# Building a binder against WaaY: a helical pair on the target's surface

The target is the bacterial protein WaaY.

Target sequence: MLIEYVEGVELNDMPIIPENVKAEIKASMEKLHALNMLSGDPHRGNFIVSKDGVRIIDLSGKSCTAERKARDRLAMERHLGIANEIKDYGYYSVIYRTKLRKFIKKLKAKRKPHQSKRNQHGFIS

Starting binder sequence: MFAYYYRRLAYYILNNGTDPEKLAELLKEFKRDYRRRGPSSKEERRDYIRAQSLFFDYAMKQQ

Predicted structure:
């Protein structure tokens, strides 16, 4: 490779994420999405922190959509505490689908009221 | 095989550049091979991370 490789540290090995590193993570994700690429699973193990910036590894091979970009941003908020500030159609699609899925789950639970018990075998794992 | 992911990345970039669609397909192959090989060595994981890191660097710089 002609590009010099700079060693980095997995974000998992950083107990506290400095605010400047959070800003670099956010910037790297924005650049990734601008190239129509996705993380897919932006947990701490998929970020490599170096003196030259933050790299995102184990990228998704799925088609890049506004909904999937929003899923990346919302997952970063959950896992890393990096607030999502972009409320586009993709964001609202994720929010709406999540509410619908929870509503359907409630309906499925109501359709089993006659069983009286969760598990007839007596053990719940 | 020493530097397996690194060599595949180098070959791809030399022949194809950083075309987003082709890069996405290569990433799928990297993930599949990594899972299938079941890396038991720290060296193989380091090779995978290094290749993924360089891939990211090339994608961000080359457009």
């Amino acid at each position: 490779m002609l590009i010099e490789y700079v060693e980095g540290v997995e974000l998992n090995d950083m107990p506290i994420i400095p605010e400047n590193v959070k800003a670099e993570i956010k910037a790297s994700m924005e650049k990734l999405h601008a190239l129509n690429m996705l993380s897919g699973d932006p947990h701490r193990g998929n970020f490599i922190v170096s003196k030259d910036g933050v790299r995102i590894i184990d990228l998704s091979g799925k088609s890049c959509t506004a909904e999937r970009k929003a899923r990346d941003r919302l997952a970063m908020e959950r896992h890393l505490g990096i607030a999502n500030e972009i409320k586009d159609y993709g964001y609202y699609s994720v929010i709406y689908r999540t509410k619908l899925r929870k509503f359907i789950k409630k309906l499925k639970a109501k359709r089993k009221p006659h069983q009286s018990k969760r598990n007839q075998h007596g053990f719940i794992s | 095989m020493f530097a397996y992911y690194y060599r595949r990345l180098a070959y791809y970039i030399l022949n194809n550049g950083t075309d987003p669609e082709k890069l996405a397909e290569l990433l799928k192959e990297f993930k599949r091979d990594y899972r299938r090989r079941g890396p038991s060595s720290k060296e193989e994981r380091r090779d995978y991370i290094r290749a993924q890191s360089l891939f990211f660097d090339y994608a961000m710089k080359q457009q």

Every structure and every change in binding described here was computed, not measured.

## Helix 3 across the R55–I56 strand

When introduced together into this binder, K31A and F56W were predicted to improve binding to the target, and both were carried forward. In the starting design, the side chain of binder K31, on helix 2, hydrogen-bonded to the backbone of target D58 and L59. A31 only grazed target L59, S60 and G61. On helix 3, binder F56 had packed on target L32, R55 and I56. W56 packed on S28, R55 and I56 and added a hydrogen bond to the backbone of I56. The binder also shifted: P20 and A24 gained packing on target L35 and M37, while R45 and R46 lost salt bridges to target E10 and E7. Tryptophan may have helped because it is a large aromatic that can also hydrogen-bond, which phenylalanine's side chain cannot do.

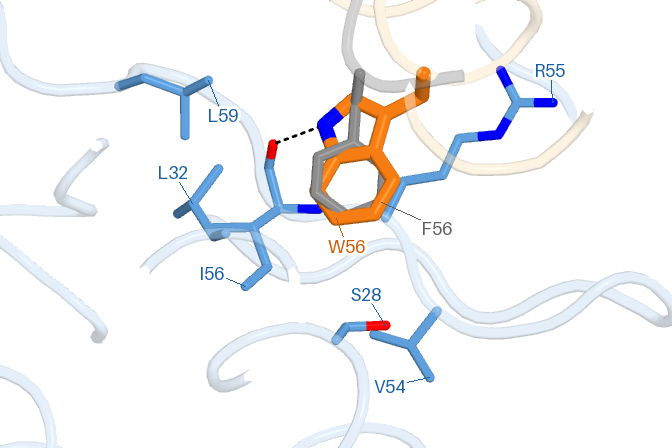
Close-up of F56W, with the old side chain in gray, the new one in orange and target residues including S28, L32, R55 and I56 in blue. Throughout, dashed lines are the polar contacts of just the one model drawn; a bond that most other predictions lack is treated as absent in the text.

Predicted affinity for the R46H, M60K variant went down sharply, so the baseline stood. Binder R46 had been hydrogen-bonded to target Y5 and packed against it. Binder M60, near the end of helix 3, had packed on target K31, L32 and L35. The model could not place the variant with confidence, so there were no new contacts to read. A likely contributor is the lysine at 60, which brings a positive charge close to target K31 and a pair of leucines.

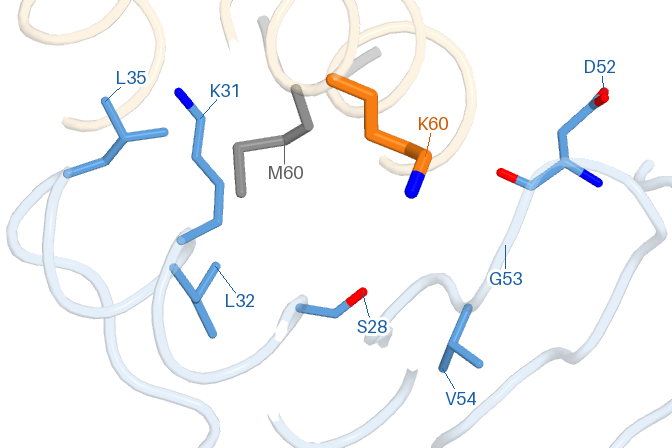
Close-up of M60K, with target residues including K31, L32 and L35.

For the I49V, R50K variant, affinity for the target was predicted to fall relative to the baseline, and neither mutation was kept. Both positions lie on helix 3. V49 still packed on target I57, as I49 had. Binder R50 had made no lasting contact with the target, whereas K50 packed on target Y5. On paper the variant lost nothing and gained a little, so the contacts do not explain the drop.

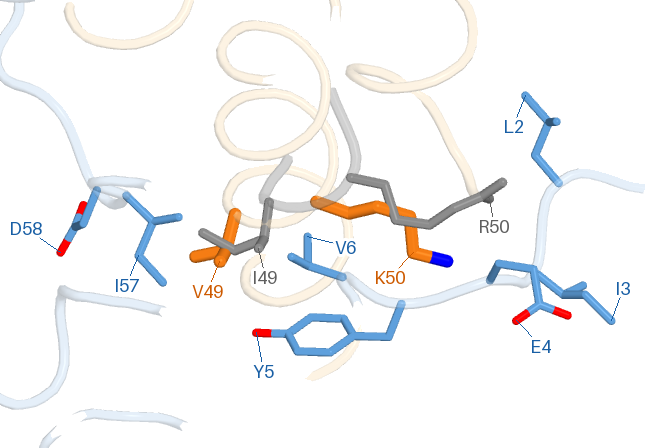
Close-up of I49V and R50K, with target residues including Y5, I57 and D58.

The complex formed by the target and the binder bearing W56V and K61Q was predicted to be much looser than with the baseline, which stayed in place. W56 had packed on target S28, R55 and I56 and hydrogen-bonded to the backbone of I56; V56 touched only L59. Binder K61 had formed a salt bridge with target D52, despite sitting near the like-charged R55, and Q61 made no lasting contact. The binder shifted as well, and P20, K28 and F55 lost packing on target L35 or M37. Both replacements probably gave up useful chemistry: valine's side chain cannot hydrogen-bond, and glutamine carries no charge to pair with D52.

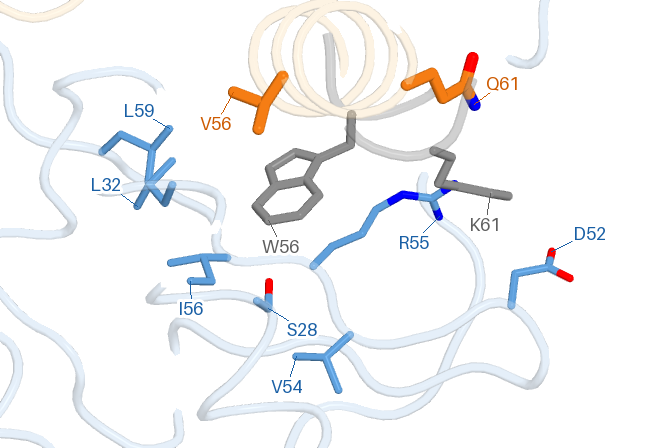
Close-up of W56V and K61Q, with target residues including S28, D52, R55 and I56.

R45N and I49R, introduced together, seemed to hurt binding, according to the prediction, and were dropped. Binder R45, early in helix 3, had formed a salt bridge with target D58, while N45 made no lasting contact. R49 packed on target I57 just as I49 had, but the neighboring binder residue R46 lost its packing on target Y5. The simplest inference is that neutral asparagine could not replace the charge pairing with D58, though the mutation at 49 may have contributed too.

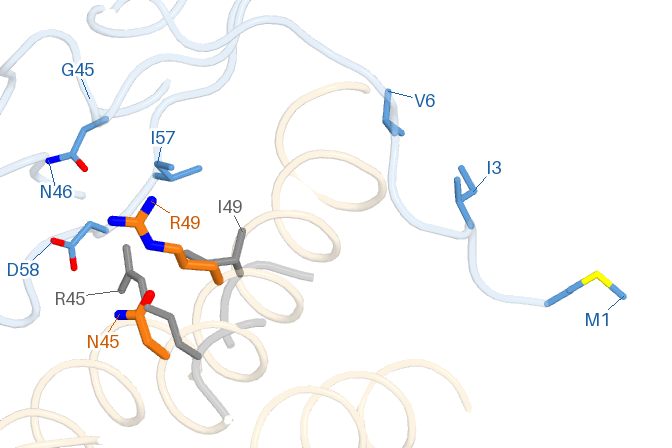
Close-up of R45N and I49R, with target residues including I57 and D58.

## Helix 2 over the M37 and G61 loops

The A24Y, Y48I variant was predicted to bind the target far worse, and the baseline did not change. Binder A24, on helix 2, had packed on target M37. Binder Y48, on helix 3, had only brushed target D58 and L59. No reliable placement came out of the model for this variant. Tyrosine is far bulkier than alanine, so crowding at position 24 is a reasonable suspicion, but the two mutations were never separated.

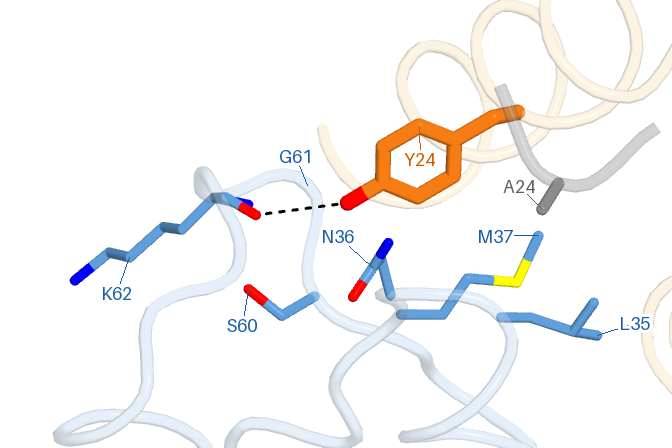
Close-up of A24Y, with target residues including L35, M37 and G61.

When R46Q and Q52R were introduced into this binder, they were predicted to impair binding severely, and neither was carried forward. Binder R46 had hydrogen-bonded to target Y5 and packed on it. The side chain of binder Q52 had hydrogen-bonded to the backbone of target D58 and packed on the same residue. The variant's position on the target was too uncertain to show what replaced them. An arginine near the acidic D58 does not look unfavorable on charge alone, so the cause remains open.

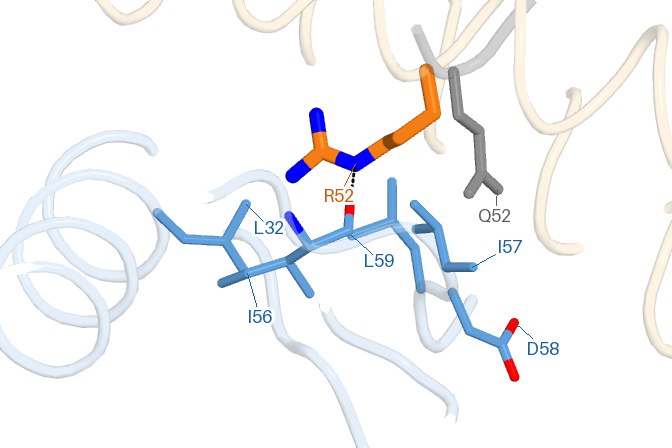
Close-up of Q52R, with target residues including I57, D58 and L59.

Predicted affinity for the A24P, W56T variant also went down steeply, leaving the baseline as it was. This pair affected both helices: A24 had packed on target M37, and W56 had packed on target S28, R55 and I56 while hydrogen-bonding to the backbone of I56. Again the model found no placement it could trust. Proline tends to disrupt a helix when placed inside one, which may have disturbed helix 2, while threonine is much smaller than tryptophan and not aromatic.

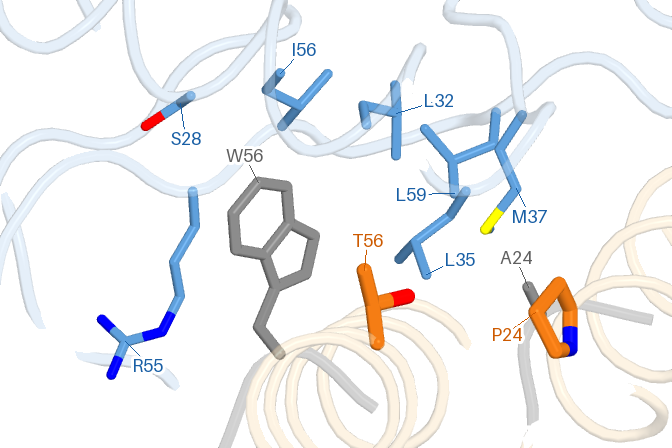
Close-up of A24P and W56T, with target residues including S28, M37, R55 and I56.

For the F55Y, W56F variant, affinity for the target was predicted to fall far below the baseline, so both mutations were discarded. Binder F55 had packed on target M37 and L59, next to W56 and its contacts with target S28, R55 and I56. Both replacements were aromatic, yet the model could not settle on a pose. One plausible reason is that phenylalanine cannot make tryptophan's hydrogen bond to the I56 backbone. The hydroxyl added at position 55 may matter as well.

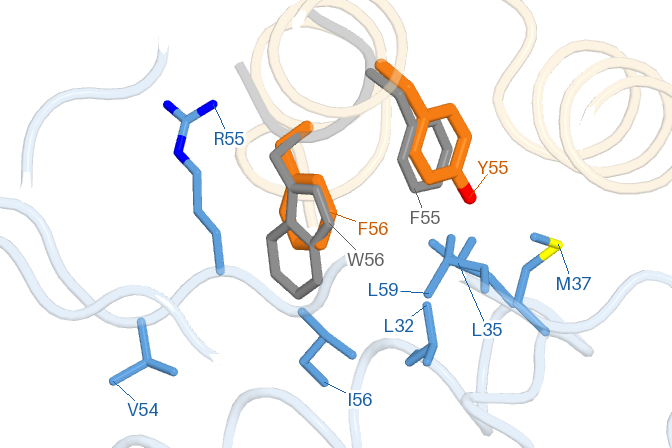
Close-up of F55Y and W56F, with target residues including M37, R55, I56 and L59.

The complex formed by the target and the binder bearing E21L and Q52Y was predicted to be looser than with the baseline, which was retained. Binder E21, on helix 2, had packed on target L35; L21 scarcely reached it. Y52 exchanged Q52's contacts at target D58 for packing on I56 and I57 and a hydrogen bond to the backbone of I56. The binder shifted, and R35 and R45 gained salt bridges to target D58 and E10. In return, P20 lost its packing on target L35, and K28 and R32 lost contacts with target G61. The new charge pairs apparently did not make up for the weaker hold of helix 2.

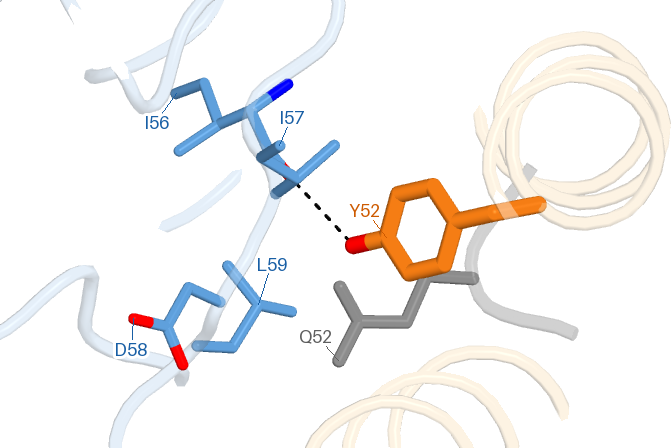
Close-up of Q52Y, with target residues I56, I57, D58 and L59.

E21D and A31V, tried as a pair, seemed to hurt binding badly in the prediction, and the baseline was kept. Binder E21 had packed on target L35, and A31 had lain lightly against target L59, S60 and G61. No dependable pose was available for the variant. Valine's extra bulk may suit this spot poorly, but the longer K31 was accommodated in the starting pose, so that explanation is tentative.

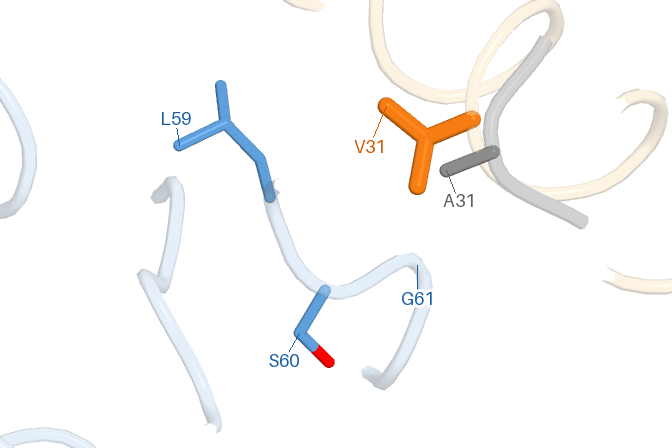
Close-up of A31V, with target residues L59, S60 and G61.

The K28R, S53N variant was predicted to bind the target better, and its two mutations joined K31A and F56W in a new baseline. On helix 2, the side chain of binder K28 had hydrogen-bonded to the backbone of target N36. R28 reached the backbones of both L35 and N36 and packed on N36 and M37. On helix 3, binder S53 had hydrogen-bonded to target R55 through both its backbone and its side chain, while N53 merely grazed V6 and R55. Elsewhere, binder L27 gained packing on target M37, A31 gained packing on G61, and the backbone of M60 gained a hydrogen bond to K31. R32 lost its contacts with target G61, and R46 its packing on Y5. Arginine can form more hydrogen bonds than lysine, which fits the gain at 28, although the contribution of S53N is unknown.

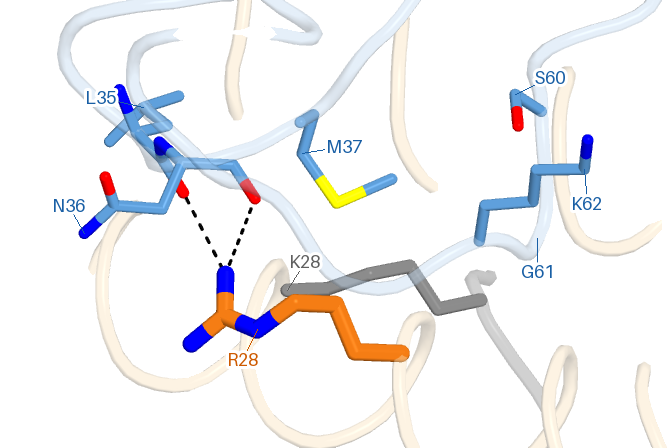
Close-up of K28R, with target residues including L35, N36, M37 and G61.

## The L35 edge and the L59 patch

The P20T, F30M variant was predicted to bind the target far worse than this new baseline, and it was not adopted. Binder P20, at the start of helix 2, had packed on target L35, but T20 hardly met it. Neither F30 nor M30 made a lasting contact with the target. R28 lost its hydrogen bond to the L35 backbone, and the backbone of M60 lost its bond to target K31, while R32 regained contacts with G61. Threonine is more polar than proline and may be a poorer partner for leucine, but these modest changes hardly account for so large a drop.

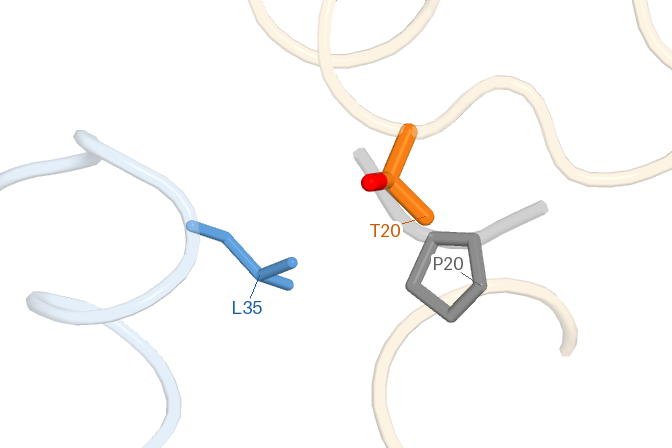
Close-up of P20T, with target residue L35.

When P20T came with Q52V, the pair was predicted to impair binding strongly, and the baseline held. This time T20 kept its packing on target L35. The side chain of binder Q52 had hydrogen-bonded to the backbone of target D58 and L59 and packed on L59; V52 packed on I57 instead. Binder L27 and A31 gained packing on target L59, but F55 lost its own. The likeliest loss is hydrogen bonding at 52, since valine's side chain can offer none.

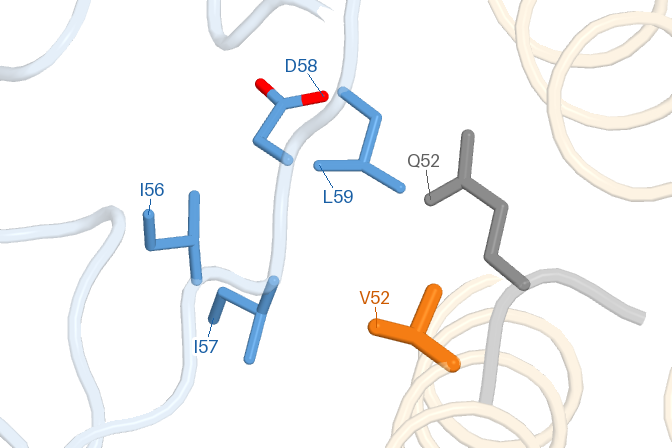
Close-up of Q52V, with target residues I56, I57, D58 and L59.

Predicted affinity for the I49S, F55A variant went down by a wide margin, and the baseline was unchanged. Binder I49 had barely met target L2 and D58 in this pose, while F55 had packed on target L59. The variant could not be positioned with any certainty. Alanine is much smaller than phenylalanine and lacks its ring, so a lost hydrophobic contact at L59 is a sensible inference.

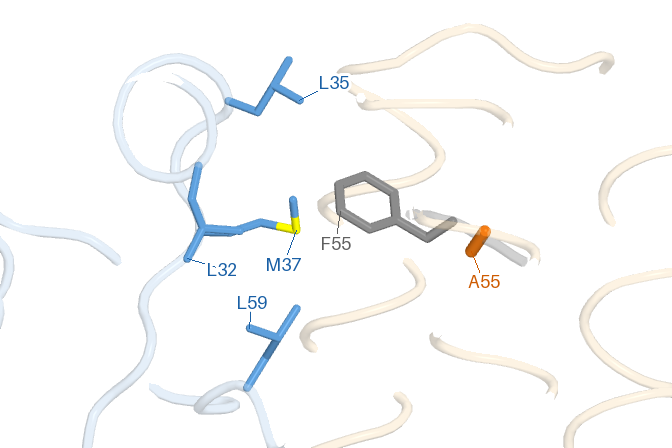
Close-up of F55A, with target residues including M37 and L59.

For the Q52V, F55A variant, affinity for the target was again predicted to fall well below the baseline, and both mutations were set aside. Binder Q52 and F55 both met target L59, with Q52 also hydrogen-bonding to the backbone of D58 and L59. The model gave no trustworthy pose for the pair. Together, the mutations removed a side chain able to hydrogen-bond and a large aromatic from the same patch, which probably left little to hold it.

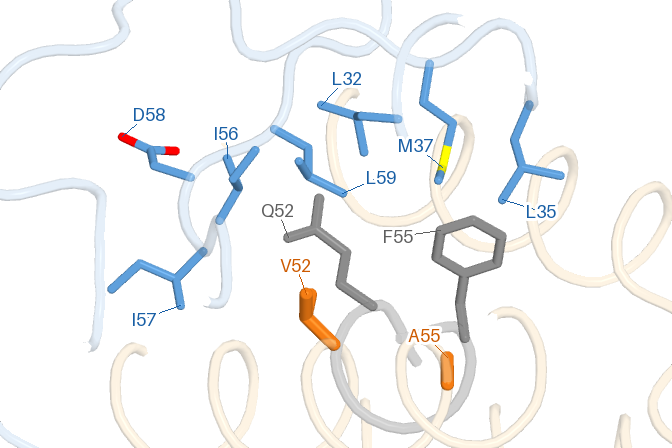
Close-up of Q52V and F55A, with target residues including I57, D58 and L59.

The complex formed by the target and the binder bearing F55N and K61M was predicted to be much looser than with the baseline, so the original residues stayed. F55 had packed on target L59, and binder K61 had paired with target D52 in a salt bridge. Once more, the variant's pose was unclear. The chemistry was mismatched at both places: asparagine is polar where a greasy ring had met leucine, and methionine is uncharged where lysine had met an acid.

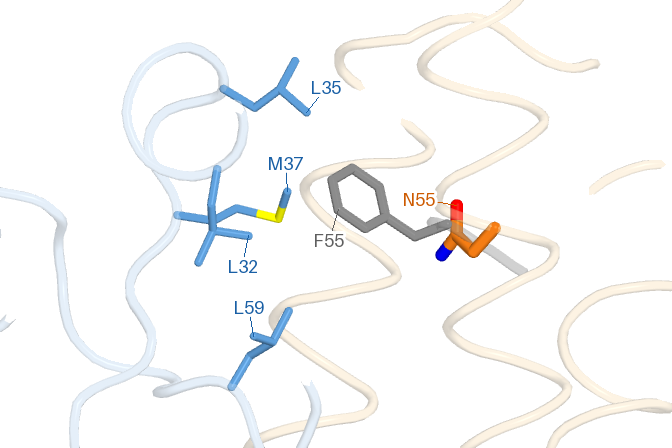
Close-up of F55N, with target residues including M37 and L59.

P20T and P39L together seemed to hurt binding greatly, by prediction, and were not carried forward. T20 still packed on target L35, and position 39, in a binder loop, made no lasting contact with the target before or after. F55 and M60 even gained packing on target M37 and L35, though the backbone of M60 lost its hydrogen bond to K31. The contacts do not explain a drop of this size.

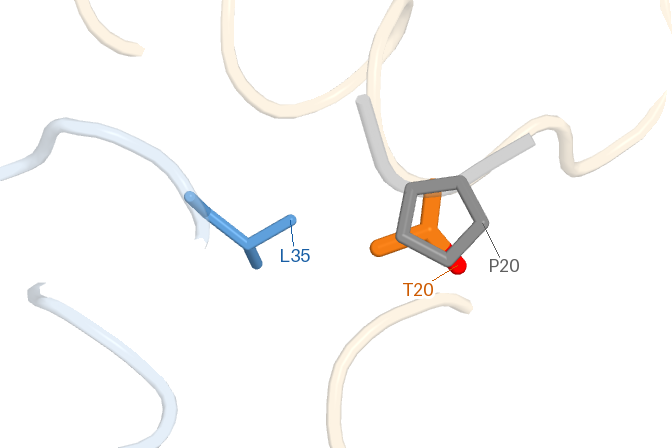
Close-up of P20T, with target residue L35.

The overall best was therefore the variant carrying K28R, K31A, S53N and F56W, which was predicted to bind far better than the starting design.

Final binder sequence: MFAYYYRRLAYYILNNGTDPEKLAELLREFARDYRRRGPSSKEERRDYIRAQNLFWDYAMKQQ

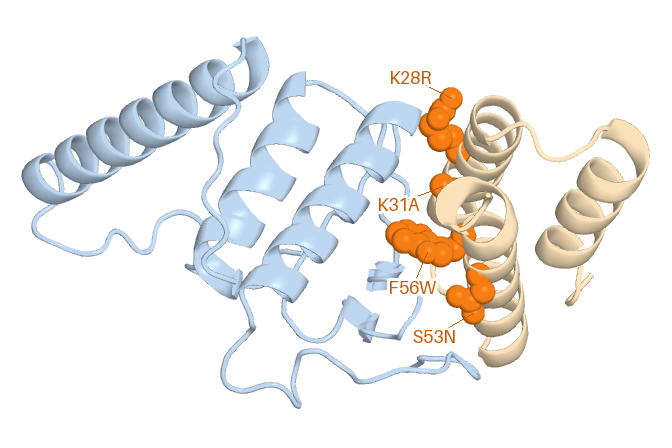
The whole final complex, with the target in pale blue, the binder in pale orange and the side chains that differ from the start shown as orange spheres.

## What this target wants from a binder

The predictions favor two helices working together. On helix 3, position 56 should hold a tryptophan, facing target S28, R55 and I56; valine, threonine and phenylalanine all came with large predicted losses. Position 55 favors phenylalanine against target L59, since tyrosine, alanine and asparagine fared no better. Position 52 favors glutamine, whose side chain can hydrogen-bond to the backbone around D58 and L59. Each of these replacements was tested alongside another mutation, so the patterns are suggestive rather than isolated.

Charge should be matched to its surroundings. Lysine at 61 suits target D52 and arginine at 45 suits D58, while a lysine at 60 would sit near target K31, where methionine looks safer.

On helix 2, arginine at 28 appears to suit the exposed backbone at target L35 and N36. Small alanines at 24 and 31 lie against M37 and G61, and larger residues or a proline at 24 are best avoided. Proline at 20 is worth keeping beside L35, because every variant with threonine there was predicted to be far worse, even when the contact survived.